Fitting a nanobody to an N-acetyltransferase domain

The surface this nanobody covers combines a helical face with a glutamate-rich strand and loop. It belongs to an N-acetyltransferase domain-containing protein from leotiomyceta. All structures and binding outcomes here are computed predictions, not laboratory measurements.

Target: MDFPLVSVALAYDQNDPLDMAKVMPLVEVLPLFGTFYHVIEVLDKRDPTSWKATGPQQVLMRNATSTRHDYEGEGLMKKLAQFLMREAKLEGYRGIQIECLHDAVTHTWCHPPQPFKGELIAEVDMETYEEEAEDGKRVRVFAPAKQRGTKVFVTL

Starting nanobody: QVQLQESGGGLVQAGGSLRLSCTVSGRFFRAGGVGWFRQAAGKGREFVAAMRWREGTTYHTDSVKGRFTISKDSAKNTMYLQMNSLKPEDTAVYYCAHSDSLLRVRKLEDYDNWGQGTQVTVSS

Predicted structure:
């Protein structure tokens, strides 16, 4: 119940993006997510014209979900991911972008079934990632988190 | 990615007030910082004021403390610079900018995206 419904509810067409006014209260409750999305966007060095949608049904966005349900039953997660990829292909999408907060999820999306191709776009090791503060000190901005966050693009 | 648009510049008499606005667009910009810089004719671009968007912590250069106030309207994705007790030496092109840094907002090199600028002229 929880994982499949949450995964479907968090997928959306890039050409019809989430209303940030409705999303920002959720991000503020979960500041780790907001920081992660910011950092992974900065680390994404792709040319926007190489991947971003220019119209509907081109790129499907699948946001990171609760980590508790994301890694339970790795076999089920893989089947649901592959189901989403096949359904997106049938609906005419050329790609899916996903942010992952667990290595099992990253592995699943980086290794889709043929003929789909997964590409690791960016990654951050939350245990070691640092930024420099105004006083020159290095700060582990994700502490005490230890997971690796990623962005993956699947070509369908 | 992050785009900024200033407005509110103009001509004002010394001692007067002016409020600059900067609308920020882009995803996930709120984890970073925003700031105001100014460039007088023949001079380099200098720091005026900045704010860490999420936390609301603000910084002002010494010459504007007590006269200028940076603020935001989160619902409109807009930051402001309220400029009171204006002096002829405040005359400059004012730029708003966004920093991708989670922690730094006070130096020119901390900023990654810039608006086009708006002229403020203070007559004596």

Numbering runs sequentially along each chain, without an antibody scheme, and residues are the binder's unless marked as the target's. Of the binding loops, CDR1 initially meets target Y37 and H38, CDR2 reaches target T35, and CDR3 runs from target H38 along E131 to E134. Each variant is built on, and compared with, the best design so far.

Problem: If F28L/A31L/L102I were built, would it beat the starting design at binding?

Solution: Probably not; it is predicted to fall far short. Originally, F28 and A31 in CDR1 and L102 in CDR3 all rest against target H38. The variant cannot be placed reliably, so contacts cannot single out a culprit.

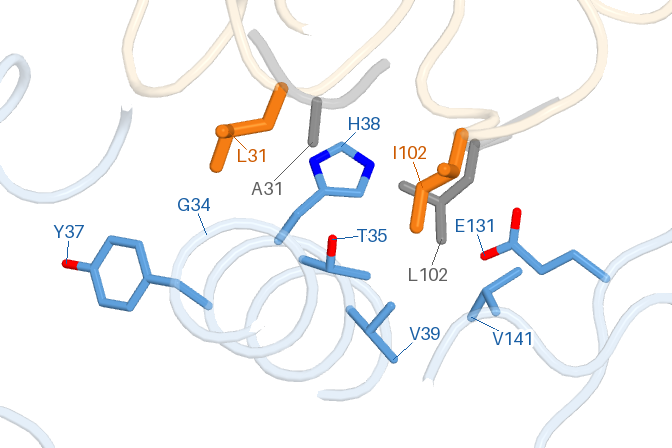
L102I and A31L near target H38 and E131, with old side chains gray, new ones orange and target residues blue. Here and below, any dashes link polar atoms that lie close in one sampled model; the text counts only contacts that most of the models share.

Problem: Does R54L/S101R/R104T hold the target more tightly?

Solution: Seemingly not; its predicted grip loosens greatly. Beforehand, R54 in CDR2 hydrogen-bonds to target T35, while in CDR3, S101 grazes target E131 and R104 lies along target E132 to E134. No dependable pose emerges, but losing R104's positive charge beside those glutamates may hurt.

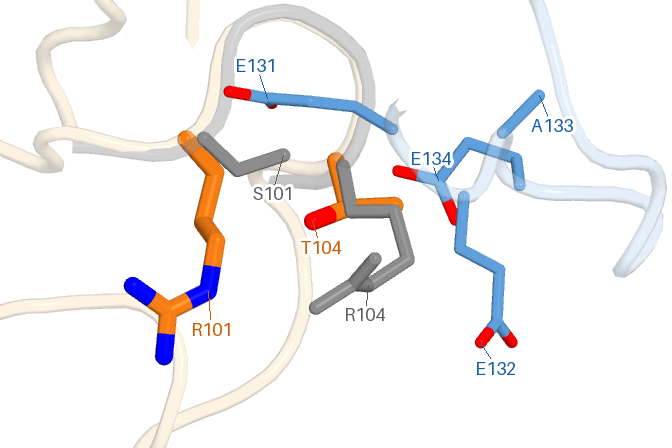
R104T and S101R beside target E131 to E134.

Problem: What does F28L/R30G/S101R do to the strength of the complex?

Solution: It strengthens it, by prediction, and all three swaps carry forward. L28 gives up the phenylalanine's hold on target Y37 and H38, G30 makes no lasting contact, and R101 only skims target E131 and E132. The benefit may lie elsewhere: R104 gains a salt bridge to target E132, Y59 meets target E134, and D110 no longer sits near that glutamate's like charge.

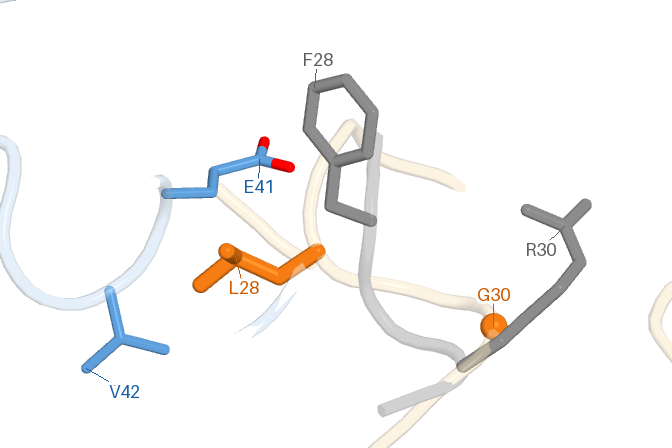
F28L and R30G with target E41 and V42, the old binder overlaid on the new pose.

Problem: What is the predicted binding consequence of R27Y/L102S/V105Y?

Solution: Decline, and a steep one, leaving no trustworthy pose. R27 only brushes target E41, and V105 bonds to target E134 through its backbone. L102, however, nestles against target H38 and E131, where serine may be too small and polar.

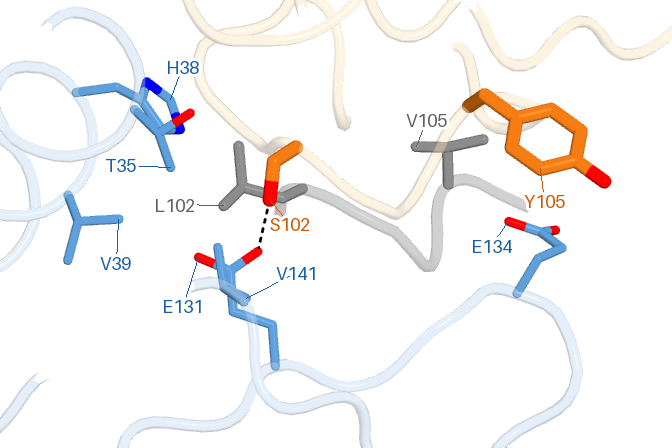
L102S and V105Y with target H38, E131 and E134.

Problem: Quick check on R27Q/A31T/Y59R: gain, loss, or wash?

Solution: A predicted loss. Q27 leaves target E41, T31 slips from target H38, and R59 hardly reaches target E134, which also loses its salt bridge with R106. An opposite charge apparently does not guarantee a replacement for tyrosine's packing.

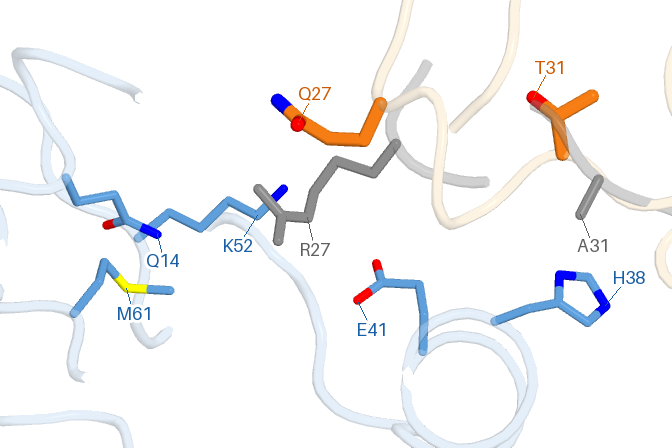
R27Q and A31T near target H38 and E41.

Problem: Does A31T/L102R/R106H make the binder less effective?

Solution: Yes, far less in the prediction, and its placement is uncertain. Arginine puts a long, charged chain where leucine fits against target H38, and mostly neutral histidine is unlikely to preserve R106's salt bridge to target E134.

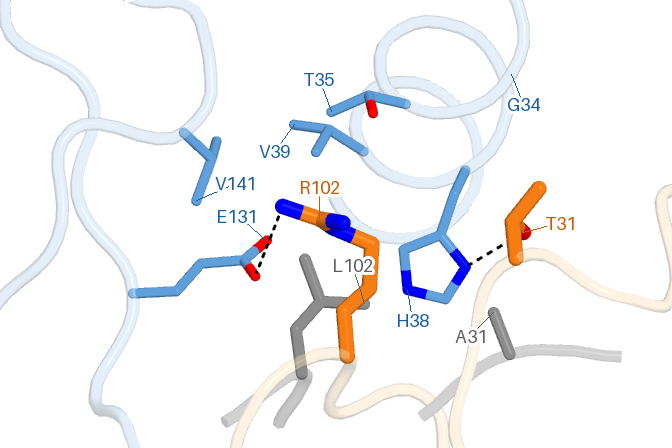
L102R and A31T near target T35, H38 and E131.

Problem: Would A31V/L103H/R106K outbind the best design so far?

Solution: Probably not; it is expected to fall short. V31 still meets target H38, and H103 keeps leucine's packing against target A133, V139 and V141 while adding hydrogen bonds. But K106 lacks arginine's salt bridge to target E134, and R104 loses packing against target E132, which may outweigh the additions.

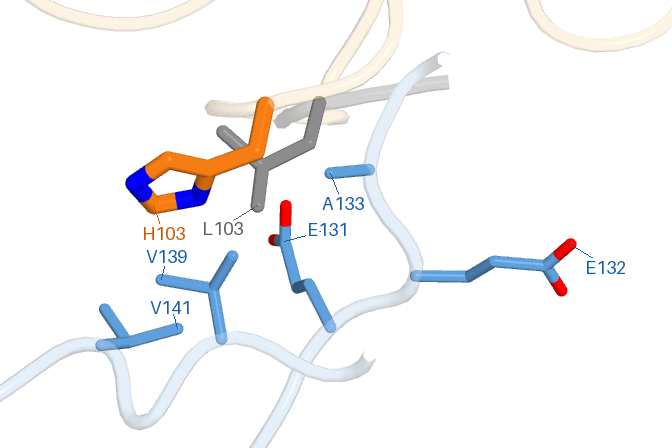
L103H among target E131, A133, V139 and V141.

Problem: Does A31V/Y59L/D100R grip the target more tightly?

Solution: Seemingly not; the modelled grip loosens. V31 adds contact with target G34, and L59 stays against target E134. R100 keeps the backbone hydrogen bond to target H38 but loses aspartate's packing on target V42, a possible cost alongside R104's lost contact with target A133.

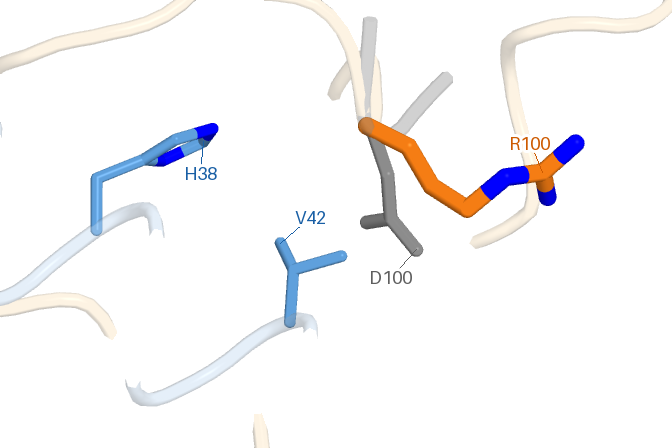
D100R beside target H38 and V42.

Problem: How does G32N/L103I/R106F affect the strength of the complex?

Solution: It is predicted to weaken it greatly. Without a credible pose, the causes are guesses. Asparagine adds bulk near target H38, isoleucine reshapes the side chain lying against target A133 and V139, and phenylalanine cannot form a salt bridge with target E134.

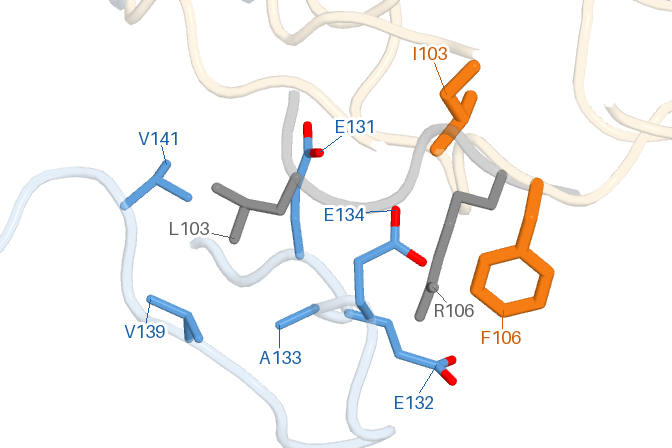
L103I and R106F overlaid on the earlier design's pose, near target A133, E134 and V139.

Problem: What verdict describes predicted binding after R27N/G32N/Y59R?

Solution: Decline, by a wide margin. N27 settles against target E41 and N32 hydrogen-bonds to target H38, both previously faint contacts. Yet A31 loses its packing on that histidine, and R59 leaves target E134. New contacts may not repay those they displace.

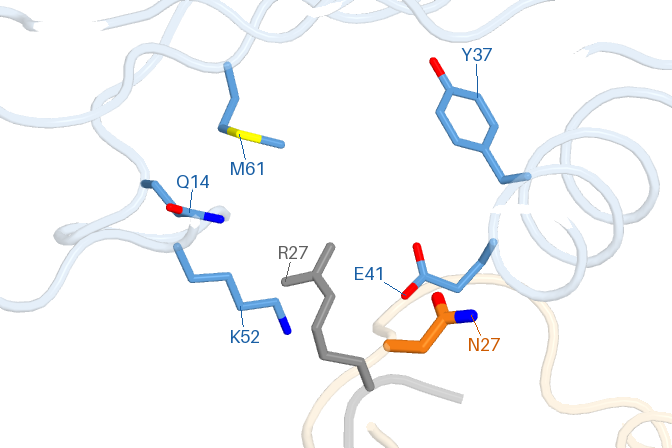
R27N near target Y37 and E41.

Problem: Is R27K/E55D/L102I a gain, a loss, or a wash?

Solution: A predicted gain, and these swaps are kept. Their own contacts hardly explain it: K27 still grazes target E41, D55 in CDR2 has no steady partner, and I102 holds target H38 and E131 as leucine does. CDR1 may sit better, since L28 now meets target M20, and A31 gains packing on target T35 and a backbone hydrogen bond to target H38.

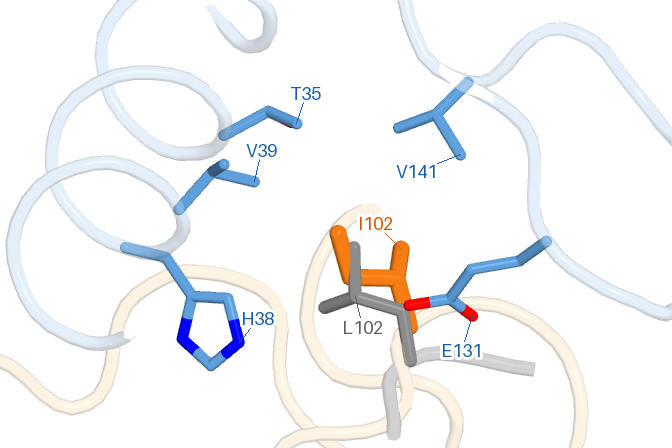
L102I among target H38, E131 and V141.

Problem: Does A31I/D100Y/L103N leave the binder less effective?

Solution: Yes, predicted binding is much poorer, with no convincing pose. Positions 31 and 100 both gain bulk beside target H38, and polar asparagine probably suits target A133 and V139 less well than leucine does.

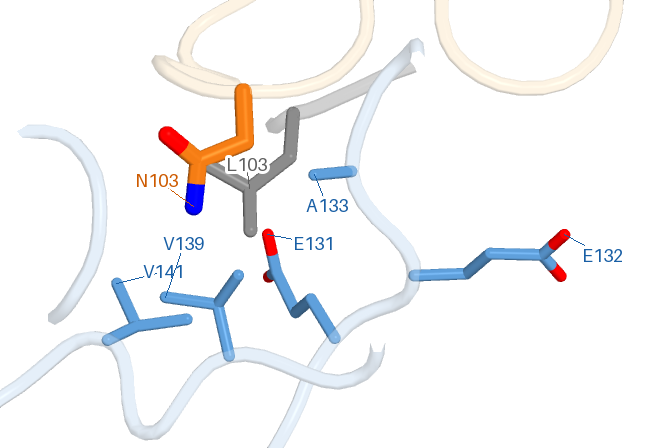
L103N near target E131, A133 and V139.

Problem: If built, would R54S/I102Y/R104K beat the best design so far?

Solution: Probably not; it is predicted to trail badly and cannot be positioned with confidence. The swaps disturb R54's hydrogen bond to the backbone of target V141, I102's seat against target H38, and R104's salt bridge to target E132. Tyrosine may be too large for that seat, though its effect is not isolated.

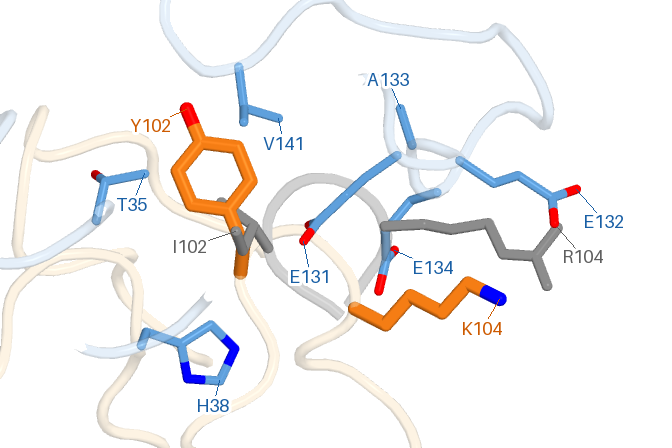
I102Y and R104K with target H38, E131 and E132.

Problem: Does L28F/R54K/I102L hold on more tightly?

Solution: Seemingly not; its predicted grip stays similar, so the swaps are not kept. L102 adds packing on target V141, K54 bonds to the backbone of target P31 instead of V141, and F29 gains helix contacts. Meanwhile, F28 only brushes target M20, and A31 and framework S74 lose hydrogen bonds. The changes plausibly cancel.

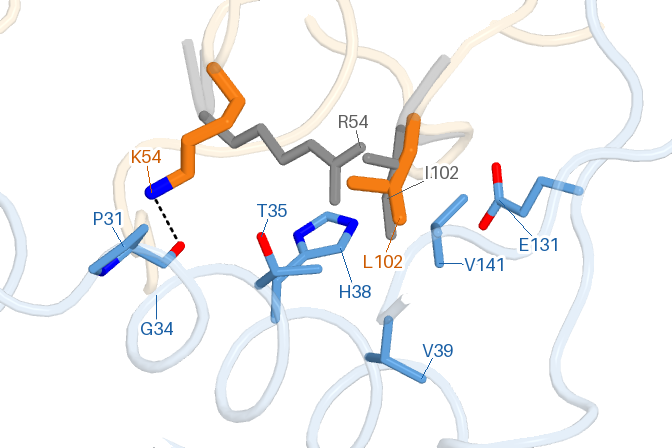
I102L and R54K near target P31, H38 and V141.

Problem: What does K27R/A31L/R54G do to the complex?

Solution: It strengthens it in the prediction, and the swaps carry forward. R27 now rests against target E41, although L31 scarcely meets target H38 and G54 gives up the bond to target V141. The gain may come from unchanged F29, whose ring finds hydrophobic partners in target L18, M20 and V27.

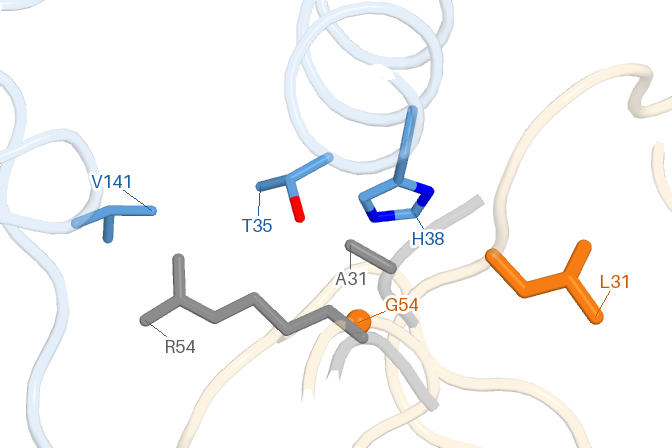
A31L and R54G with target T35, H38 and V141.

Problem: What is expected of binding with S99H/L103N/R104V?

Solution: Decline, a large one, with no reliable pose. S99 only skims target H38, but the other swaps remove leucine's nonpolar surface from target A133 and V139 and arginine's charge from target E132. Either could matter.

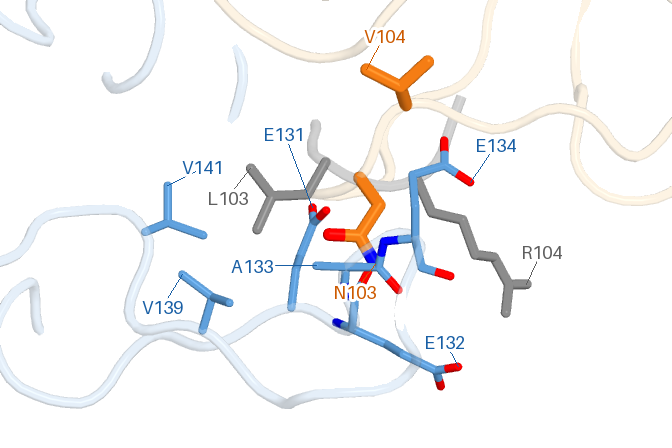
L103N and R104V overlaid on the earlier design's pose, near target E132, A133 and V139.

Problem: Quick check on L28I/S99P/R104T: gain, loss, or wash?

Solution: A heavy predicted loss. I28 shifts from target M20 to Y12, and P99 gains a backbone hydrogen bond to target H38 while G32 loses its own. T104 still lies against target A133 and E134 but forfeits the salt bridge to target E132, suggesting that packing alone is insufficient here.

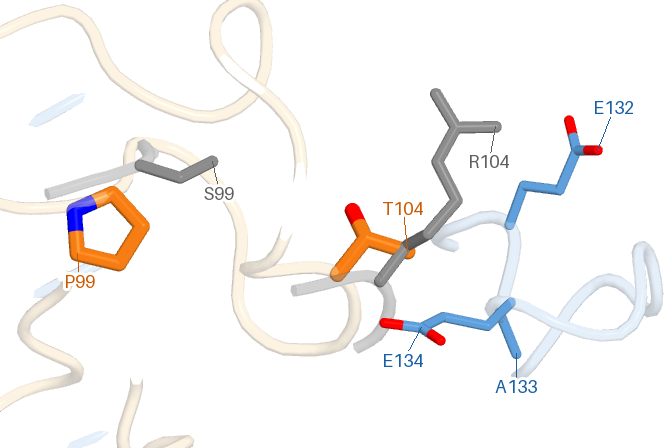
R104T and S99P with target E132, A133 and E134.

Problem: Does L31A/G54S/D100S render the binder less effective?

Solution: Yes, far less, as modelled. The swapped residues explain little: A31 regains packing on target H38, S54 loses only a faint touch on target T35, and S100 preserves aspartate's contacts. The likelier cost is F29 losing target L18, V27 and N63.

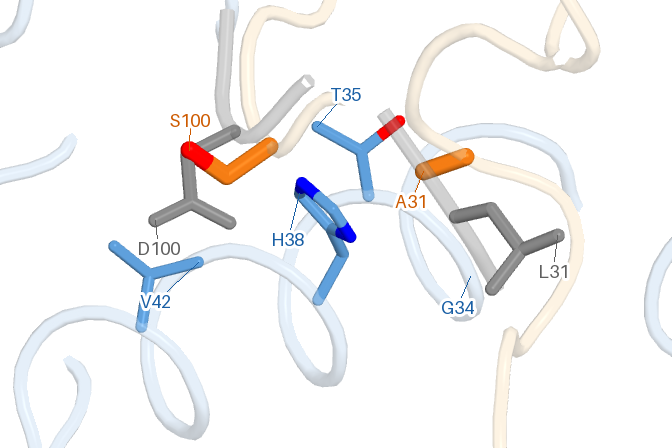
D100S and L31A near target H38 and V42.

The best design overall carries F28L/R30G/A31L/R54G/E55D/S101R/L102I and is predicted to bind far better than the start, with a confidently modelled interface.

Final nanobody: QVQLQESGGGLVQAGGSLRLSCTVSGRLFGLGGVGWFRQAAGKGREFVAAMRWGDGTTYHTDSVKGRFTISKDSAKNTMYLQMNSLKPEDTAVYYCAHSDRILRVRKLEDYDNWGQGTQVTVSS

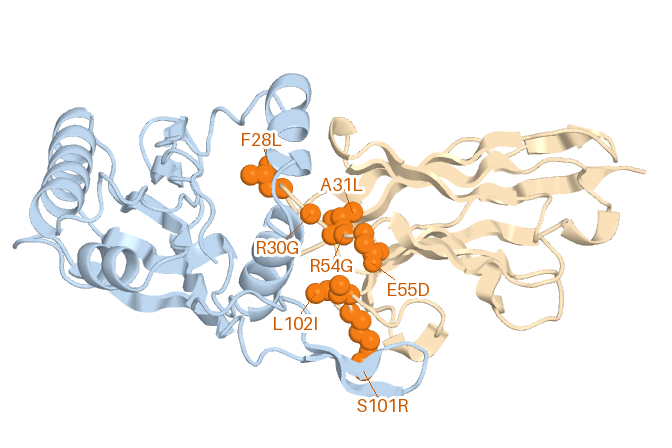
The final complex, with the target pale blue, the binder pale orange and side chains that differ from the start as orange spheres.

The predictions favor a CDR3 that follows the target's acidic strand and loop with backbone hydrogen bonds. It carries isoleucine or leucine at 102 against target H38 and E131, leucine at 103 against target A133 and V139, and arginines at 104 and 106 to pair with target E132 and E134. Y59 adds aromatic packing on target E134. Across the helical face, the predictions favor G32 and D100 bonding through their backbones to target H38, R27 against target E41, and hydrophobic L28 and F29 around target M20, with framework S74 and A75 meeting target E28 and M24.

They disfavor small polar, charged or aromatic residues at 102, asparagine at 32, and replacing Y59, D100, L103, R104 or R106, although each of these is tested only alongside other swaps. Context matters: F28L/A31L/L102I is predicted to bind far worse on the starting design, yet all three swaps appear in the best one. Around CDR1, the predictions therefore favor combinations that leave F29 seated on the target's hydrophobic patch while CDR3 keeps its hold on the glutamates.